# A nanobody against an AA1-like domain

The starting design is a nanobody that lays its CDR2 and CDR3 loops across an aromatic surface of its target, an AA1-like domain-containing protein from Amniculicola lignicola CBS 123094. All structures and binding effects described here come from computation rather than experiment.

Target sequence: MKSFITAALIATALAAPANLEKRRSGTVTVFNNANYGGGSASFTIDLASDNKCRTLPAGIAGQVSSVRLLPTNSYVYCQLSATTNCDTSQGSTWFFSVDVPNLASSDYAFDNRAQSIWCSDNGA

Starting nanobody: QVQLVESGGGSVQAGGSLRLSCAASGSTSSILLMAWFRQAPGKGREGVAVIGKRTVYADAVKGRFTISQDNAKNTLYLQMNSLKPEDTAMYYCAAIRRGSRFAPSSKDSNYNYWGQGTQVTVSS

Here is the predicted structure of the unmutated complex.
């Protein structure tokens, strides 16, 4: 009796779709200090959403020195902008898909300038 | 399997204009986005502009260069206005493949496909 019930439950579990397309989502955290220190703000990135721009909270806008992208090895990439609406007219980073330990580095030159963040993926 | 071929380079005087073209052929459906890079003598290859979901320009060319694309013909363009001697370089077309984990950054190592380059020489 228990074996037939177990087989029926296994068949029900196998009817759950194999996750052939992993939902690409992640968390982006901006930090007040270099090397992921100080105050922070986190954003859940949902690549099914059409609105990919996030305005930084007033407590950290203009004070971002580092960024962490989780999970590692996601297809997510981001850009920081000096406007609140991801418009690049006042400056922006190029795109990055790795943690940024120091926005002051010559690769970015964007320390304490970010007012918004835009994230997307490479369509994988 | 993807081939990129640049054209439109040449010699111009400072203040002049050039329009570069890059024709993509082969498995072009695997191209996610395209970019222009340049390499001046004795320097590393640097990002000039990228076109994709968002357009990004290097600070040195912003306001003078315009990247554009004709997807129907798989052709990338770079309109170069108000040219300066500092713009003298070999200009390269580059592309990122779909499913790449790398961002369309200013780093040449992030790009999968490359053209042979076209020379731009700006005299004073």
């Amino acid at each position: 009796m228990k074996s037939f019930i177990t087989a029926a439950l296994i068949a029900t579990a196998l009817a759950a779709p194999a996750n052939l397309e992993k939902r690409r989502s992640g968390t982006v955290t901006v930090f007040n200090n270099a090397n992921y220190g100080g105050g922070s703000a986190s954003f859940t990135i949902d690549l099914a959403s059409d609105n990919k721009c996030r305005t930084l909270p007033a407590g950290i806008a203009g004070q971002v020195s580092s960024v962490r992208l989780l999970p590692t090895n996601s297809y997510v990439y981001c850009q920081l902008s000096a406007t609140t609406n991801c418009d690049t007219s006042q400056g922006s980073t190029w795109f990055f898909s790795v943690d940024v330990p120091n926005l002051a580095s010559s690769d970015y030159a964007f320390d304490n300038r970010a007012q918004s963040i835009w994230c997307s993926d490479n369509g994988a | 399997q993807v081939q990129l071929v640049e054209s439109g380079g040449g010699s111009v005087q400072a203040g002049g204009s050039l329009r570069l073209s890059c024709a993509a052929s082969g498995s072009t459906s695997s191209i996610l986005l395209m970019a222009w890079f340049r390499q001046a003598p004795g320097k590393g290859r640097e990002g000039v502009a990228v076109i994709g979901k968002r357009t990004v320009y290097a600070d040195a060319v912003k306001g003078r260069f315009t990247i554009s694309q004709d997807n129907a013909k798989n052709t990338l363009y770079l309109q170069m206005n108000s040219l300066k001697p500092e713009d003298t370089a070999m200009y390269y077309c580059a592309a990122i493949r779909r499913g790449s984990r790398f961002a369309p950054s200013s780093k040449d190592s992030n790009y999968n496909y490359w053209g042979q380059g076209t020379q731009v020489t700006v005299s004073s």

Numbering is sequential along each chain, without an antibody scheme, and residues belong to the binder unless marked as the target's.

In CDR2, Val50 and Val56 rest on target Trp94 and Phe95, while Lys53 and Arg54 reach toward target Trp118 and its polar neighbors. In CDR3, Ala103 and Pro104 cover target Tyr77 and Phe95, and Lys107 pairs with target Asp107. Each variant is compared with the baseline, the best design up to that point.

## The loops and the polar rim

The variant with Val56 to Pro and Arg101 to Lys is predicted to perform far worse than the baseline. Val56 lies on target Trp94 and Phe95, and Arg101 on target Asn73 and Tyr75. Proline may distort CDR2, but the variant has no reliable placement from which to judge either substitution.

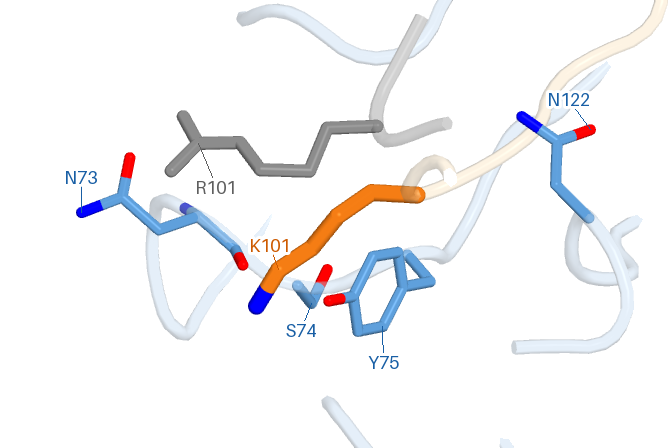
Arg101 to Lys, overlaid on the earlier design's pose near target Asn73 and Tyr75, with the old side chain gray, the new one orange and target residues blue. In every panel, a dashed line is a polar contact in that particular model; the text goes by what most predictions agree on, which may be fewer bonds.

Gly99 to Ala with Lys107 to Val is expected to reduce affinity. Ala99, like the glycine, only grazes the target. Valine cannot keep the salt bridge to target Asp107, a likely cost, and Arg101 also loses its packing.

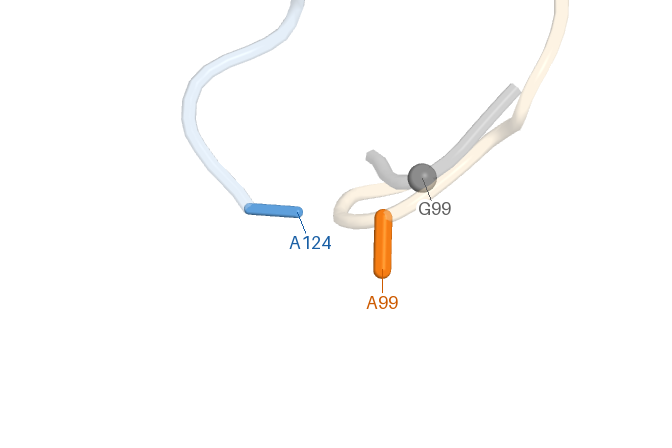
Gly99 to Ala beside target Ala124.

With Lys53 to Ile and Ser106 to Val, modelled binding weakens sharply. Lys53 lies against target Trp118 and bonds to target Ser120 and Asp121, while Ser106 touches target Trp94. Isoleucine cannot make those polar bonds, although the lack of a dependable pose leaves the cause uncertain.

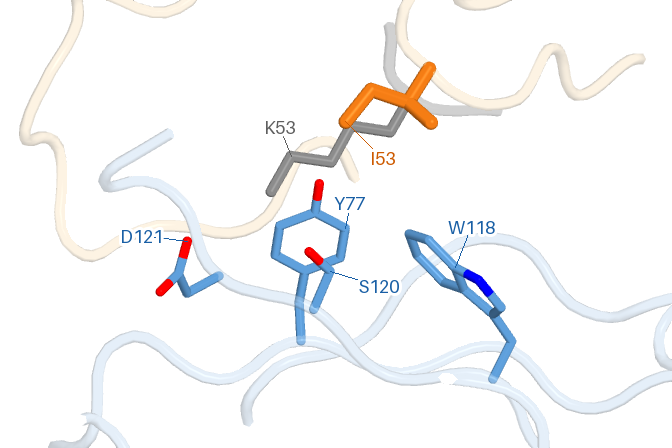
Lys53 to Ile near target Trp118, Ser120 and Asp121.

## Around the target's Trp94 and Phe95

The variant with Arg54 to Gly and Ser105 to Leu is predicted to outperform the baseline, and replaces it. Glycine gives up hydrogen bonds to target Gln79 and Cys86, and Lys53 loses its polar partners. However, position 105, previously in marginal contact, now packs on target Phe95 and bonds to it backbone to backbone. Gly99 gains a similar bond with target Asn122. Better seating of CDR3 may outweigh the losses.

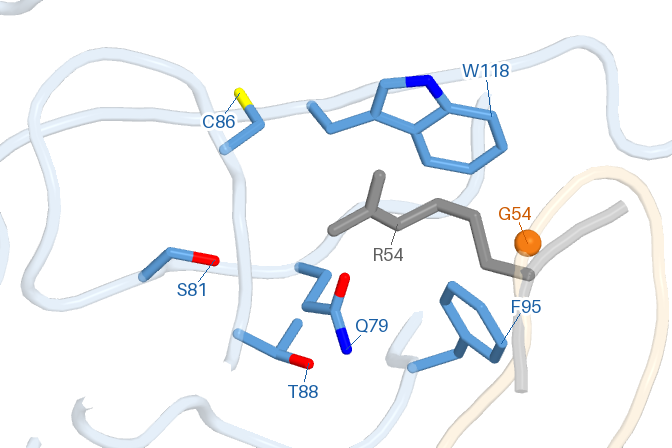
Arg54 to Gly near target Gln79, Cys86, Phe95 and Trp118.

Val56 to Ala with Leu105 to Ala is expected to enhance affinity, and both are carried forward. Ala56 keeps contact with target Trp94 but leaves Phe95, and Ala105 keeps the leucine's packing and backbone bond. The backbones of Thr55 and Tyr57 now bond to target Gln79 and Trp94, respectively, suggesting that smaller side chains let CDR2 settle closer.

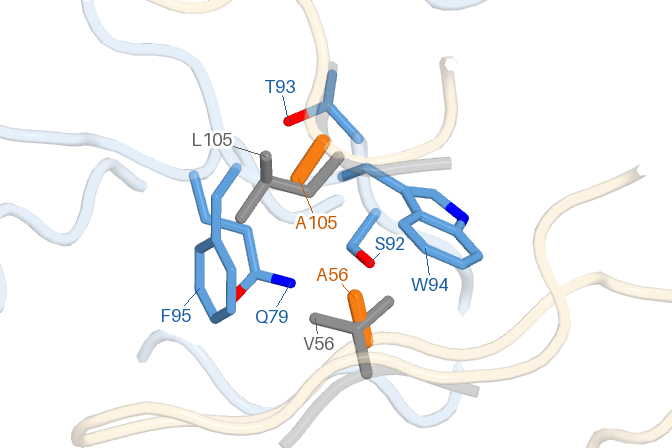
Val56 to Ala and Leu105 to Ala beside target Trp94 and Phe95.

When Ala58 to Ile and Gly99 to Asp are introduced, predicted binding weakens. Ile58 still only brushes target Trp94, whereas Asp99 keeps its backbone bond and adds packing on target Tyr75 and Ala124. The Tyr57 backbone bond disappears, which may matter more than the added contact.

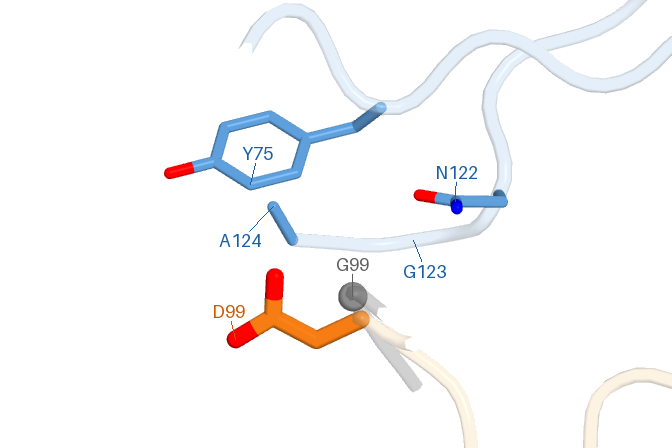
Gly99 to Asp among target Tyr75, Asn122 and Ala124.

The variant with Val50 to Lys and Ala58 to Glu performs far worse in the model. Lys50 still lies on target Trp94 and Phe95, but probably buries a charge where valine offered a hydrophobic surface. Glu58 adds no firm contact, Thr55 switches from target Gln79 to Thr88, and Tyr57 loses its bond.

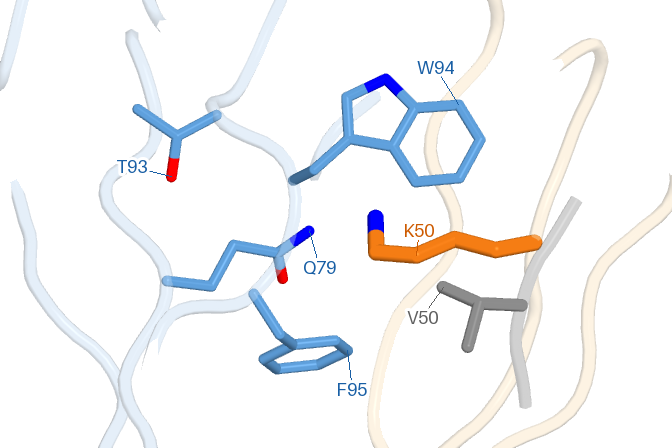
Val50 to Lys against target Trp94 and Phe95.

## The aromatic face and its borders

Arg98 to Asn with Phe102 to Asp is predicted to reduce affinity greatly. In the current baseline, Arg98 touches target Gly123, and Phe102 occupies the site first held by Ala103, against target Tyr77, Phe95, Phe96 and Ser97. A carboxylate seems poorly suited to these rings, though the variant cannot be placed with confidence.

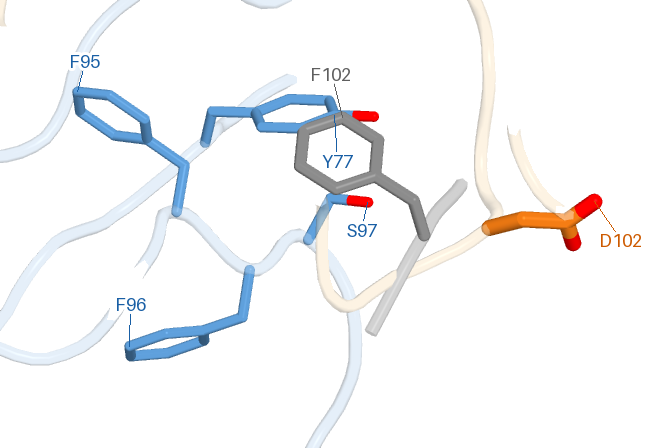
Phe102 to Asp near target Tyr77, Phe95, Phe96 and Ser97.

With Gly52 to Leu and Tyr57 to Gly, computed binding becomes much weaker. Gly52 scarcely reaches target Tyr77, whereas leucine presses on target Tyr77, Phe95 and Trp118. The pose shifts, position 57 loses its hold, and Leu33, Lys53 and Thr55 lose contacts. The leucine may act as a wedge, while Gly57 may loosen the backbone.

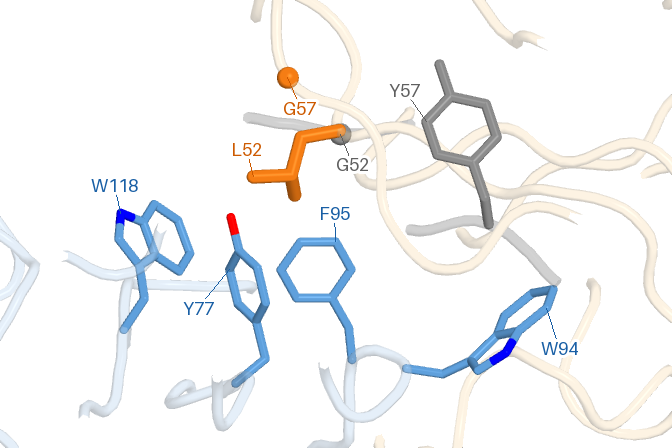
Gly52 to Leu and Tyr57 to Gly with target Tyr77, Trp94, Phe95 and Trp118.

The variant with Gly54 to Thr and Ala56 to Leu is predicted to fall below the baseline. Thr54 bonds to target Gln79 and touches Thr88, and Leu56 stays on target Trp94. Yet the Thr55 and Tyr57 backbone bonds both vanish, consistent with bulk at position 56 holding CDR2 away.

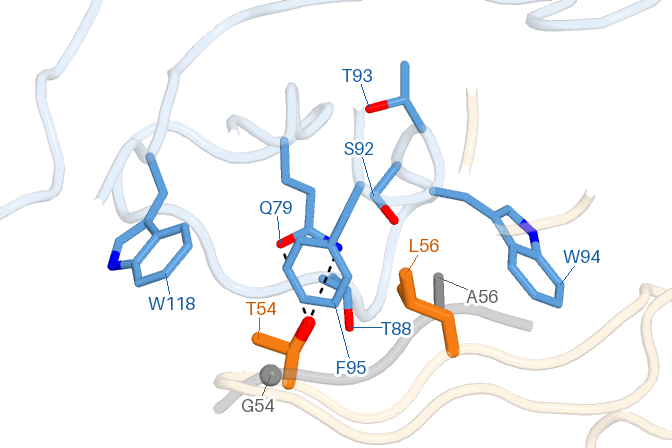
Gly54 to Thr and Ala56 to Leu near target Gln79, Thr88 and Trp94.

Phe102 to Ser with Ala105 to Val is expected to lower affinity substantially. Ser102 retains the backbone bonds to target Ser97 but none of the aromatic packing, while Val105 makes the same contacts as alanine. Losing the ring is the likelier cause, though Tyr57 and Ser100 also lose backbone bonds.

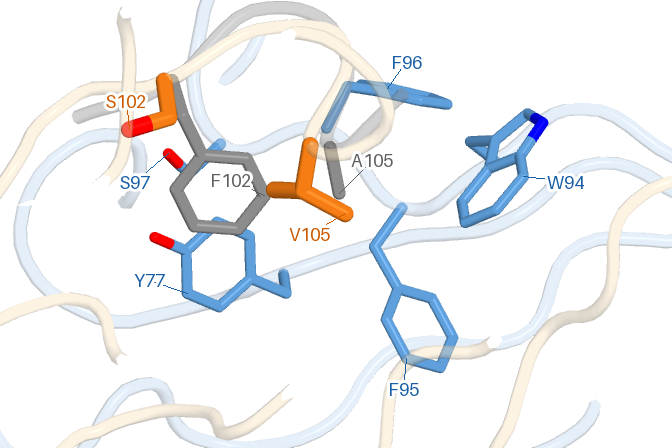
Phe102 to Ser and Ala105 to Val with target Tyr77, Phe95 and Ser97.

If Val50 to Leu and Lys107 to Asn are introduced, modelled binding weakens. Leucine preserves the packing on target Trp94 and Phe95, but neutral asparagine loses touch with target Asp107. The missing salt bridge plausibly contributes, as does loss of the Tyr57 bond.

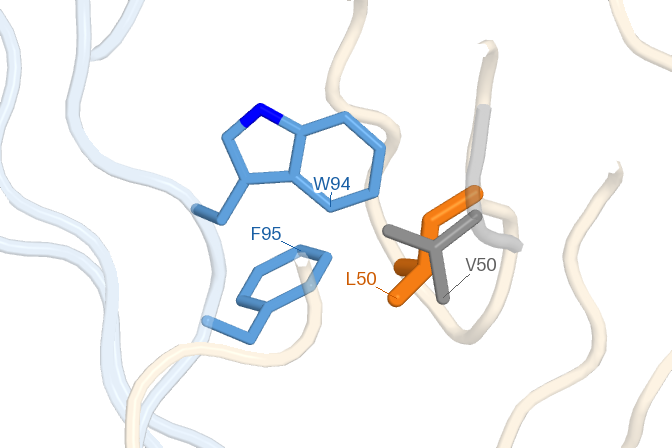
Val50 to Leu against target Trp94 and Phe95.

## CDR2 and the target's C-terminal loop

The variant with Gly52 to His and Gly99 to Ser is predicted to perform far worse. His52 packs among the target's rings and bonds to its Tyr77, and Ser99 adds a bond to target Ala124. Meanwhile Leu33 leaves target Tyr77, and the Tyr57 and Ser100 backbone bonds break. Filling the space at position 52 again appears to displace neighbors.

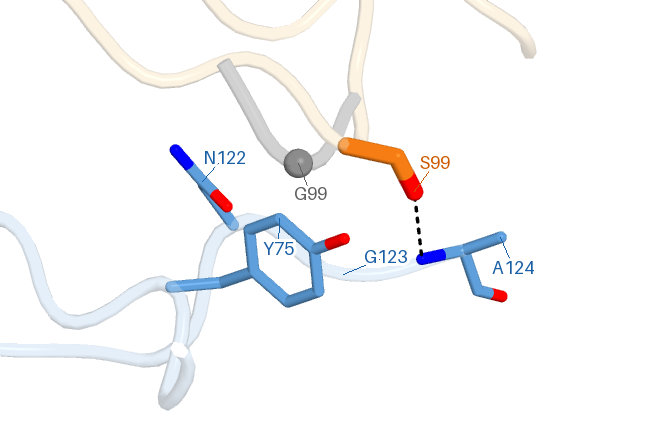
Gly99 to Ser beside target Asn122 and Ala124.

Gly52 to Leu with Ala58 to Ser is expected to cut affinity sharply. Ser58 remains peripheral, while Leu52 takes over target Tyr77 and Phe95 from Leu33, and Tyr57 loses its bond. Since the tyrosine is retained this time, crowding at position 52 becomes the more persuasive explanation.

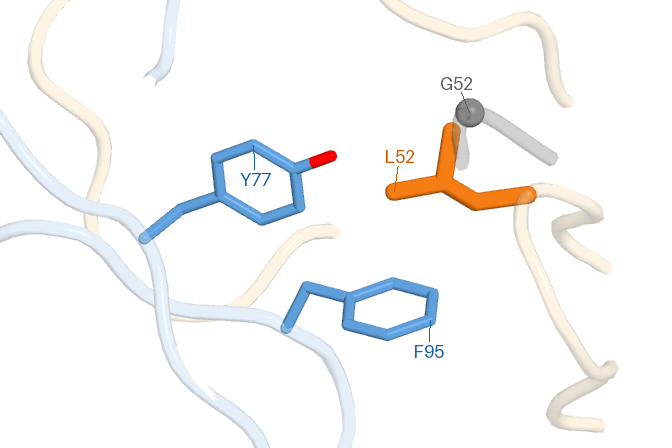
Gly52 to Leu against target Tyr77 and Phe95.

With Ser100 to Thr and Lys107 to Ser, predicted binding declines. Thr100 loses the backbone bond to target Ser97, Ser107 makes no lasting contact, and the Tyr57 bond goes too. As with valine and asparagine, removing the charge at position 107 probably accounts for part of the loss.

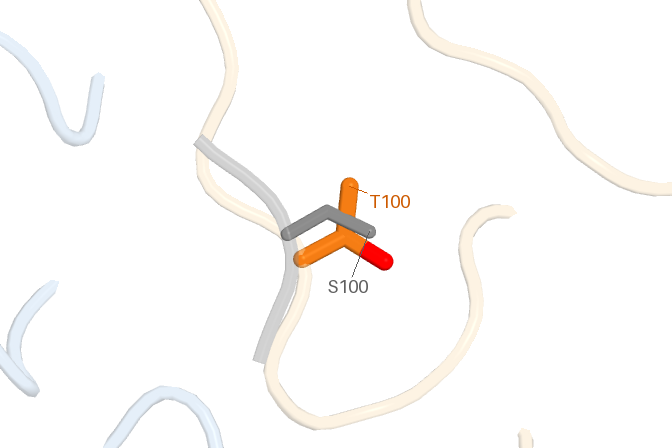
Ser100 to Thr, with no target residue near enough to be drawn.

The variant with Gly54 to Pro and Gly99 to Phe fares far worse in the model. Pro54 adds packing on target Thr88, Phe95 and Trp118. Phe99 keeps its backbone bond and touches target Gly123. Lys53 trades its packing on target Trp118 for a backbone bond, and Tyr57 loses its bond. These contacts do not explain so large a drop, though either glycine may permit a backbone shape that its replacement resists.

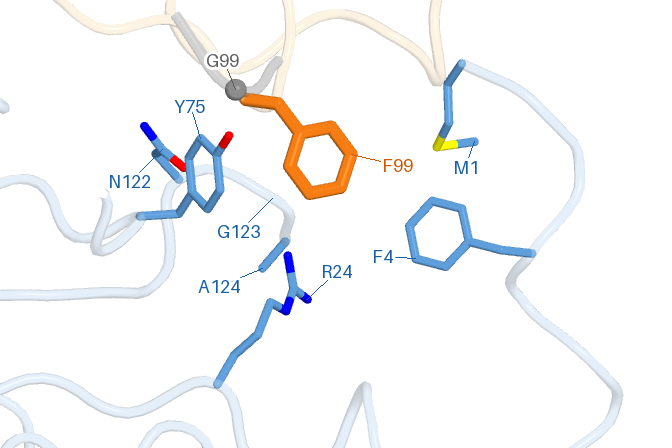
Gly99 to Phe near target Tyr75, Asn122, Gly123 and Ala124.

Gly54 to Arg with Thr55 to Leu is predicted to enhance affinity, and both are kept. The restored arginine bonds to target Gln79 and the Cys86 backbone, and lies along target Phe95 and Trp118. Leu55 preserves the backbone bond to target Gln79, and Lys53 regains target Ser120, although Leu33 leaves target Tyr77. Arginine's long stem and polar tip seem suited to this mixed surface, so the earlier gain with Gly54 may have come from position 105.

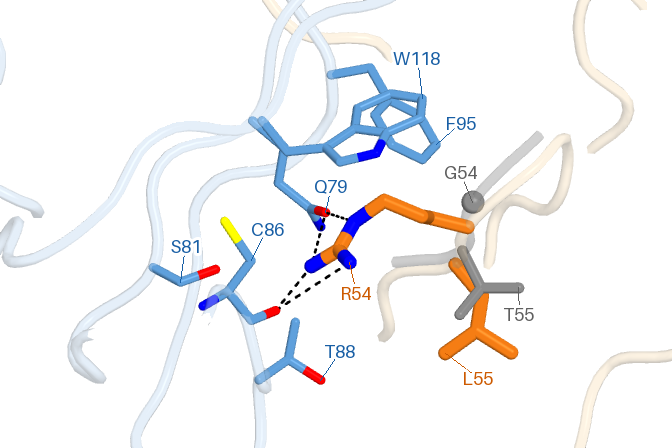
Gly54 to Arg and Thr55 to Leu with target Gln79, Cys86, Phe95 and Trp118.

## What the target asks of a binder

This last variant is the best overall, with a confidently modelled interface and predicted binding far better than the start. Its net substitutions are Thr55 to Leu, Val56 to Ala and Ser105 to Ala.

Final nanobody: QVQLVESGGGSVQAGGSLRLSCAASGSTSSILLMAWFRQAPGKGREGVAVIGKRLAYADAVKGRFTISQDNAKNTLYLQMNSLKPEDTAMYYCAAIRRGSRFAPASKDSNYNYWGQGTQVTVSS

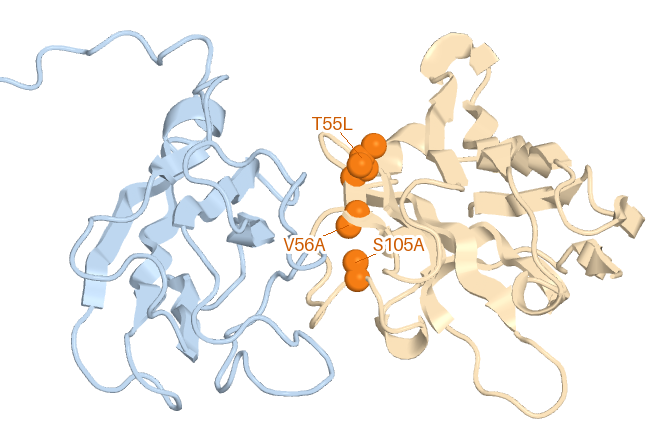
The final complex, with the target pale blue, the binder pale orange and side chains that differ from the start as orange spheres.

Because substitutions come in pairs, each position's role is an inference. The predictions favor hydrophobic cover for the target's Tyr77, Trp94 and Phe95, with an aromatic ring at binder position 102 and a compact valine at 50. Alanines at 56 and 105 appear to let the backbone approach and bond to this surface. At the rim, the predictions favor long, basic side chains: Lys53 toward target Ser120, Arg54 toward target Gln79 and Cys86, and Lys107 toward target Asp107.

They disfavor replacing Gly52 or Gly99, putting proline in CDR2, placing charge at 50 or 102, and neutralizing 107. Above all, they disfavor added side-chain contact that comes at the expense of close backbone hydrogen bonds, such as the one from Tyr57 to target Trp94.